# Editing a minibinder against a Deinococcus GNAT family protein

The binder covers a surface of helices and loops on a GNAT family protein from Deinococcus, where nonpolar side chains lie among charged and polar ones. Every structure and outcome here is computed, and none is measured.

Target sequence: MTLHPVIVGDDVVLARLRAEDVPAIARYFQNLELTTYLSGSGMSYSLEDEQAWFAEISRSRADRIIFGIYEPEGRIVGAVELRDIRQPHGTAELGIALYDPHVWGRGYGSQAVQLIAAYGMFHLNLHNILLKVYAFNERGIRAYRRVGFQEIGRRRGAVLLGGQRHDQVFMELLAEQVDVSRLRAQIQQLNVR

Starting binder: SESKIEIREYEKELPDKGEMKPFTVYEISRDGKVVARLYFNPETDYLVAFMIYKDGKWKFYAV

Predicted structure:
């Protein structure tokens, strides 16, 4: 089971998702509430539209990257992404989910966020990374602050769950806040682009 | 009790840059209902696209 690292952190590795990861990813669907943390607004299609959708995306891709979050021994524990990548402006939106609740609180999430942000700033020349987080996700907000994200506003009542409305918190990270020197050295050694 | 998760693997030819190409598809079901499909390039073994049932409808995502 060979893992091809894109980015190596202290306790986690980011790498492209592989077909062998599917059984672990599938367990994510035991708790559908966890799906609220990944994927922005996708396009809605019927199942009969699959061929048309593939024809469409093959012409217009490259506004999203996604990496698996792995322990050093190769066990996948989550995924992290940059989406809505706008190269002329140097902006993107960050998403993350840790699939296994047993790994929450070990710093894996904040490390993965720090690593993909550095990737975006270095490889994609991003200037500003946005994220959205539910106001009740206090652990997530604290983790993002430790990475350097700052709250810039709230969309009040923008999330409807279980008949209750919740605020959606907007946070941003700027390129000047991100040290890419360690990542630059790692990328040079791994010949990763 | 936990939901039953099942995975079905198959190949499907789909358009890619003007050609029909094979993709490996992993179809994930929860309690007998399909909730996701993950599409892999069979030569590289990397994820290319996925679809998820979310908010009462199907959403499609390119990687």
């Amino acid at each position: 089971m060979t893992l091809h690292p894109v980015i190596v952190g202290d306790d986690v590795v980011l790498a492209r998702l592989r077909a062998e990861d599917v059984p672990a990813i599938a367990r994510y669907f035991q708790n559908l509430e966890l799906t609220t943390y990944l994927s922005g607004s996708g396009m809605s299609y019927s199942l009969e539209d699959e061929q048309a959708w593939f024809a469409e995306i093959s012409r217009s891709r490259a506004d999203r990257i996604i990496f698996g979050i792995y322990e050093p021994e190769g066990r996948i524990v989550g995924a992290v992404e940059l989406r809505d990548i706008r190269q002329p402006h140097g902006t993107a939106e960050l998403g993350i989910a840790l699939y296994d609740p047993h790994v929450w609180g070990r710093g894996y999430g904040s490390q993965a966020v720090q690593l993909i942000a550095a990737y975006g700033m270095f490889h994609l020349n991003l200037h500003n990374i946005l994220l959205k987080v539910y106001a009740f996700n206090e652990r997530g907000i604290r983790a993002y602050r430790r990475v350097g994200f700052q709250e810039i506003g709230r969309r009040r009542g923008a999330v409807l769950l279980g008949g209750q409305r919740h605020d959606q918190v907007f946070m941003e990270l700027l390129a000047e806040q991100v040290d890419v020197s360690r990542l630059r050295a790692q990328i040079q050694q791994l010949n990763v682009r | 009790s936990e939901s039953k998760i099942e995975i079905r693997e198959y190949e499907k030819e789909l358009p890619d840059k003007g050609e029909m190409k094979p993709f490996t598809v992993y179809e994930i079901s929860r309690d007998g209902k399909v909730v996701a499909r993950l599409y892999f390039n069979p030569e590289t073994d990397y994820l290319v696209a996925f679809m998820i049932y979310k908010d009462g409808k199907w959403k499609f995502y390119a990687v």

Each trial edits the parent, meaning the best design so far, and is compared with it.

## R30N + A36I

How does R30N + A36I alter recognition of the target?

Predicted recognition worsens. In the binder's second strand, R30 hydrogen-bonds to the backbone of target F29 and rests against target L32. The shorter asparagine loses both contacts, while I36 meets target F29 as alanine did. Binder I5 and I28 also leave F29, so loosening around that ring may explain the loss.

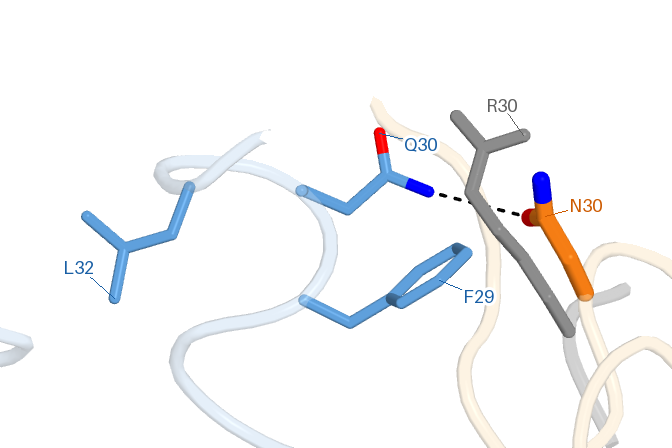
R30N beside target F29, Q30 and L32, with the old side chain gray, the new one orange and the target blue. The close-ups each come from a single predicted structure, whose polar contacts are dashed; the text counts only contacts that most of the models share.

## F50L + V63N

Does F50L + V63N help or harm binding?

Neither, really, in the prediction. Binder position 50, in the fourth strand, only grazes the target with either side chain. At the binder's tail, N63 stays against target I66 and adds a hydrogen bond to its backbone, perhaps offsetting one lost at binder F60.

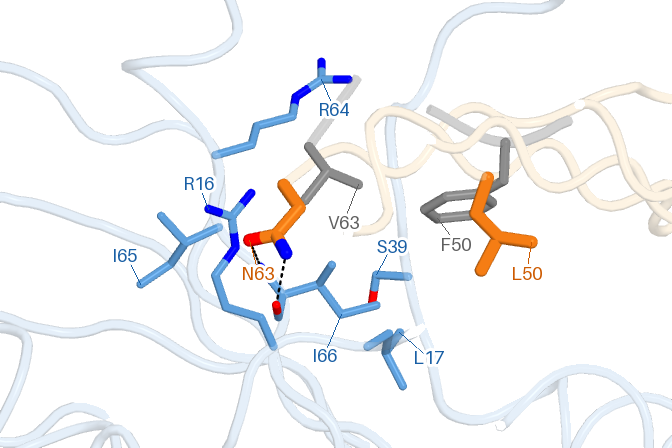
F50L + V63N near target R64, I65 and I66.

## Y46W + Y61V

What is the verdict on Y46W + Y61V?

Favourable: predicted binding improves. Both edits lie in binder loops. W46 keeps target R16 but releases R18, and the compact V61 trades target S39 and G42 for the nonpolar L38. The binder settles differently, with R37 forming a salt bridge to target E50 and D16 a hydrogen bond to target S58. This repositioning may matter more than either side chain. The variant becomes the parent.

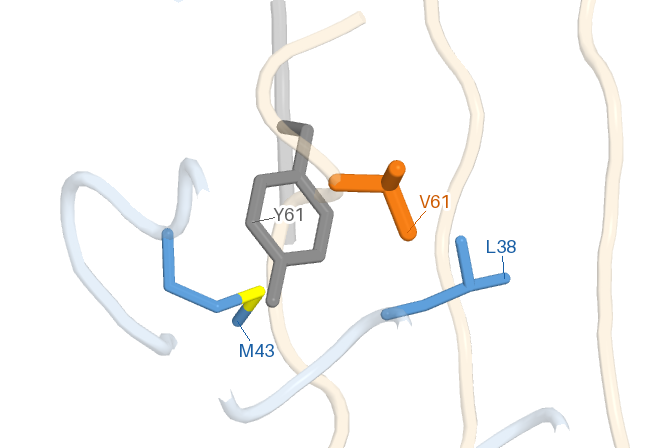
Y61V near target L38 and M43, with the old binder overlaid on the new pose.

## E2I + D16L

Which binds more tightly, E2I + D16L or the parent?

The parent is predicted to. Binder position 2 hardly reaches the target either way. In the first strand, however, D16 hydrogen-bonds to target S58 and pairs with the positive charge of target R61. Leucine can do neither, which probably accounts for the drop.

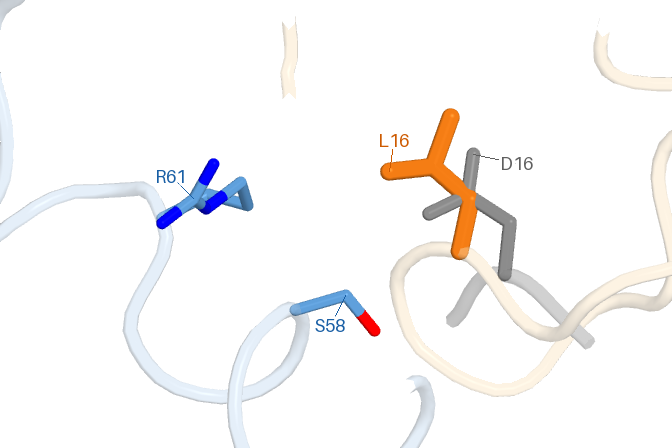
D16L beside target S58 and R61.

## R37K + F40E

Would R37K + F40E hurt binding?

Yes, predicted binding suffers badly. In the third strand, K37 preserves the salt bridge to target E50. But F40 covers target R18, A19 and V22, whereas glutamate reaches only A19. Replacing a ring with a charge on this partly nonpolar patch is the likelier cause.

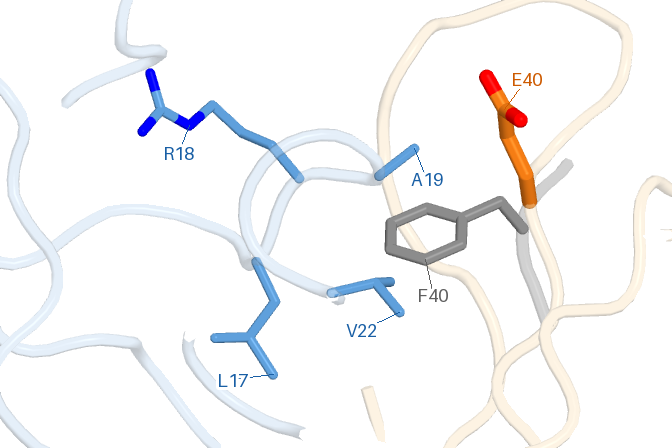
F40E beside target R18, A19 and V22.

## I52V + F60V

What does I52V + F60V do to recognition?

Modelled recognition improves. In the fourth strand, V52 keeps isoleucine's contacts with target F29, T35, L38 and S39. In the fifth, V60 keeps target I57 but gives up R64. Valine suits strands, though the contacts do not explain the gain. Both edits join the parent.

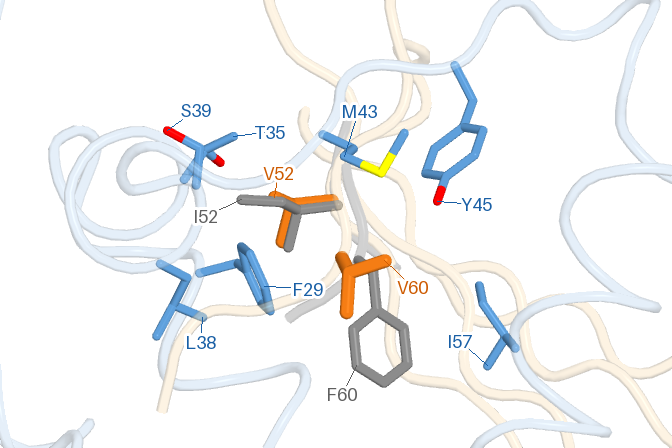
I52V + F60V among target F29, T35, L38, S39 and I57.

## W46E + V60F

Is W46E + V60F a help or a harm?

Neither: predicted binding stays about level. Binder position 46 exchanges packing on target R16 for a salt bridge to target R61, and the restored F60 regains target R64. Either position may tolerate some variety, or the effects may cancel. The parent keeps W46 and V60.

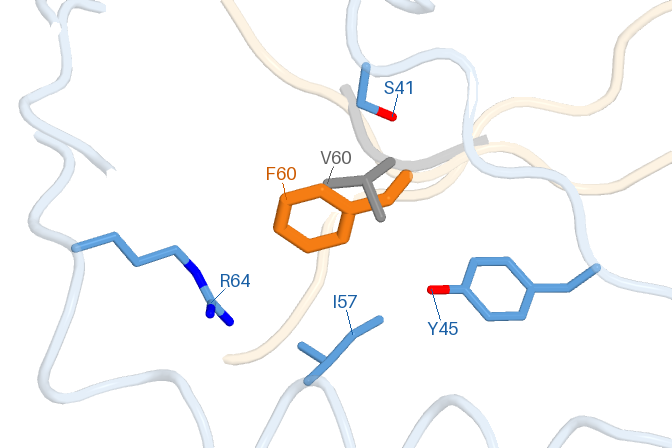
V60F near target I57 and R64.

## A62T + V63L

How should A62T + V63L be judged?

Unfavourable, with weaker predicted binding. In the parent, the binder's tail makes backbone hydrogen bonds from A62 to target L38 and from V63 to target I96. T62 bonds to target S41 and G42 instead, and L63 touches more residues but moves its backbone bond to target E81. The larger side chains may displace the tail, and binder F50 also loses target I25.

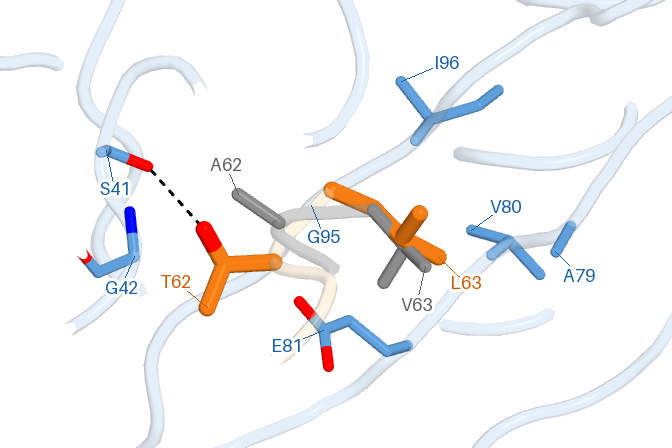
A62T + V63L among target S41, G42, E81 and I96.

## D45W + K59S

Between D45W + K59S and the parent, which holds the target more tightly?

The parent, by a wide predicted margin. Binder loop position 45 only brushes target L17 before and after, so tryptophan gains little. In the fifth strand, K59 lies against target S39 and S44, and serine hydrogen-bonds to both. Exposing a large ring or removing a charge could be costly, but the contacts leave the loss unexplained.

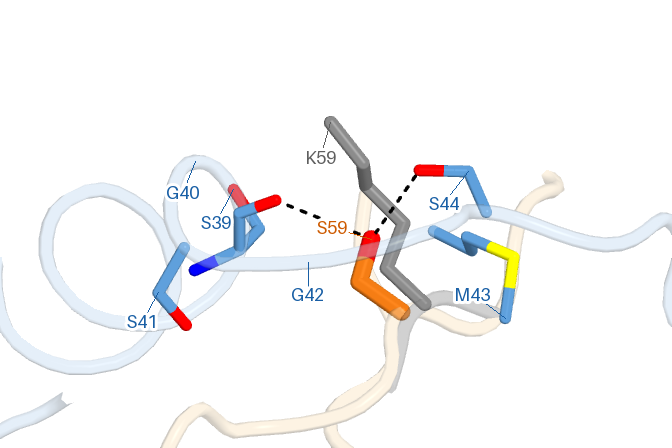
K59S beside target S39 and S44.

## I5L + M20E

Is there a binding cost to I5L + M20E?

Yes, predicted binding weakens. In the first strand, I5 sits on target A26, F29 and Q30, and leucine shifts from A26 to R27. Binder position 20, previously marginal, gains a salt bridge to target R61. Yet binder K12 and L14 lose their packing on target E50, suggesting that the first strand slips.

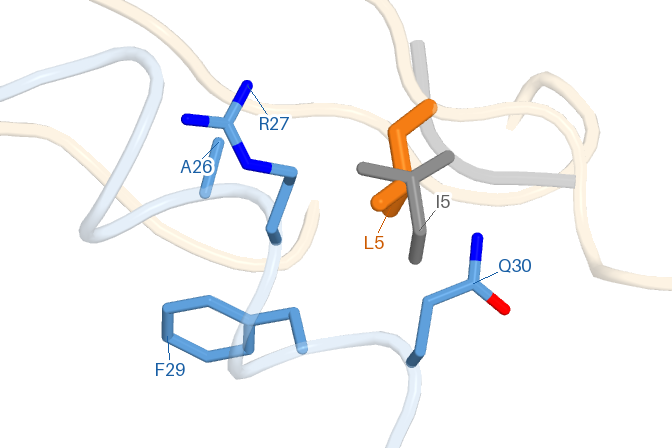
I5L beside target A26, R27, F29 and Q30.

## A36L + F50W

How does recognition change with A36L + F50W?

Predicted recognition worsens sharply. In the parent, binder F50 nestles among target I25, F29, L38 and Y99. Tryptophan keeps only L38 of these and reaches toward target I66, perhaps because it is too bulky for the pocket. L36 adds target L38 to its F29 contact and may crowd the same area.

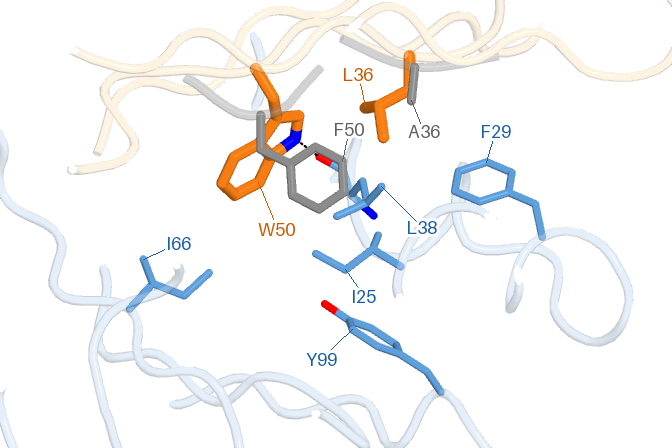
A36L + F50W among target I25, F29, L38, I66 and Y99.

## I5L + F50Q

Does I5L + F50Q aid or impair binding?

It is predicted to impair it greatly. Binder L5 again loses target A26, and the polar Q50 retains only target L38 from the pocket. The drop exceeds that of I5L + M20E, which suggests that the missing ring matters, although the partner edits differ.

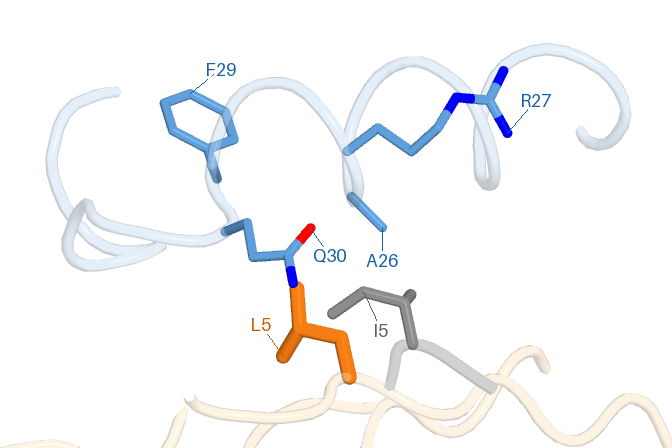
I5L near target A26, F29 and Q30.

## P15K + F50M

Where does P15K + F50M leave the design?

Much worse off, with far weaker predicted binding. Binder P15 rests on target Q51 and A55, and lysine replaces that packing with a backbone hydrogen bond to Q51. M50 is nonpolar but touches only target F29, so the pocket probably needs shape as well as hydrophobicity.

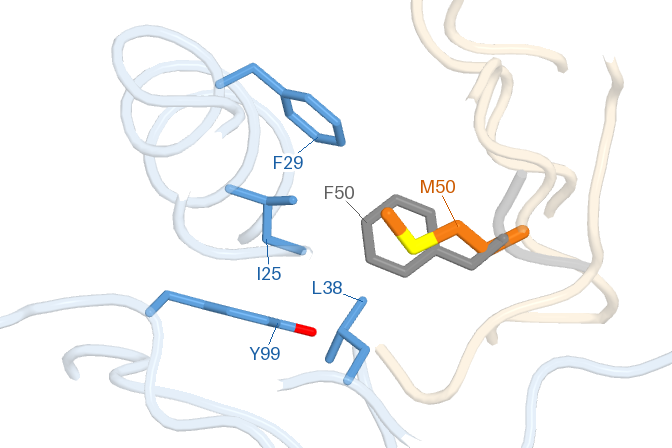
F50M near target I25, F29, L38 and Y99.

## S3R + F40M

Which is the tighter binder, S3R + F40M or the parent?

The parent is predicted to be far tighter. Near the binder's N-terminus, R3 keeps serine's backbone hydrogen bond to target Q30 and adds contact with target L32. M40 holds target R18 and A19 but, like E40, misses V22. That shared loss points to the phenylalanine ring, though neither replacement is tested alone.

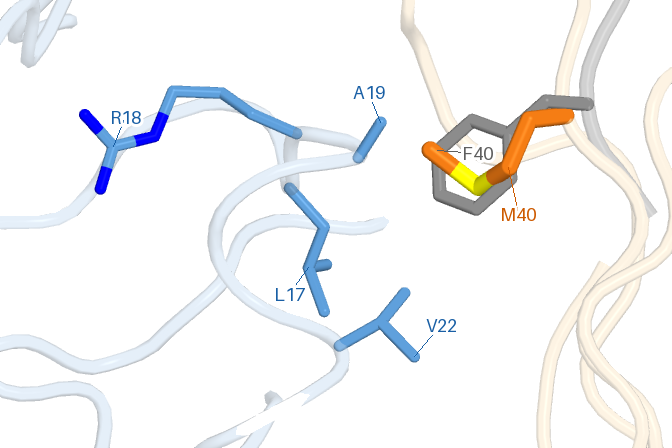
F40M beside target R18, A19 and V22.

## W46Y + F50Y

Does binding suffer with W46Y + F50Y?

Yes, severely, in the prediction. Binder Y46 keeps target R16 and adds M1 and R18. Y50 hydrogen-bonds to the backbone of target S39 but abandons target I25, F29 and Y99. Its hydroxyl may draw the ring out of the nonpolar pocket.

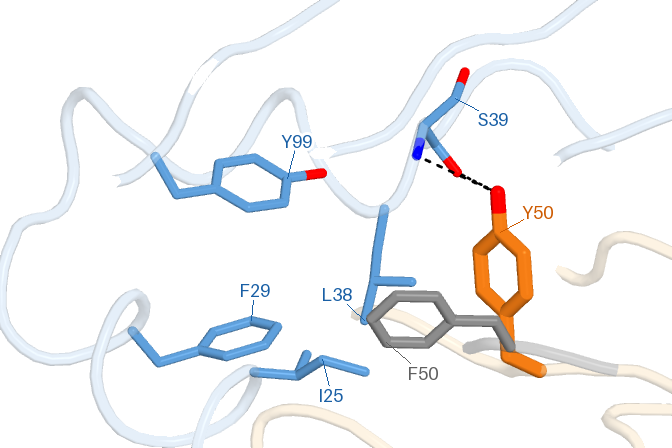
F50Y among target I25, F29, L38, S39 and Y99.

## The best design and what the target wants

The best design carries Y46W + I52V + F60V + Y61V and is predicted to bind far better than the start, with a confidently modelled interface.

Final binder: SESKIEIREYEKELPDKGEMKPFTVYEISRDGKVVARLYFNPETDWLVAFMVYKDGKWKVVAV

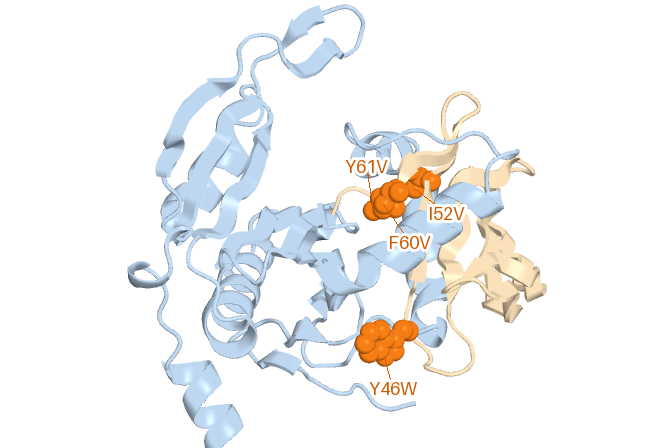
The final complex, with the target pale blue, the binder pale orange and the changed side chains as orange spheres.

Since the edits come in pairs, individual roles remain inferences. The predictions favor phenylalanine at binder position 40, over target R18, A19 and V22, and at position 50, among target I25, F29, L38 and Y99. Once F50 occupies that pocket, every variant replacing it fares far worse, although leucine is tolerated in the starting pose.

Around target F29, the predictions favor binder I5, the long R30 and the small A36. They also favor compact residues at binder positions 52 and 61 to 63, and polar partnerships from binder D16 to target S58 and from binder R37 to target E50. Binder positions 46 and 60 appear more forgiving.

They argue against removing either key ring, enlarging the tail, or adding bulk where the binder scarcely meets the target. A new hydrogen bond or salt bridge does not by itself signal tighter predicted binding, especially when nonpolar packing is lost.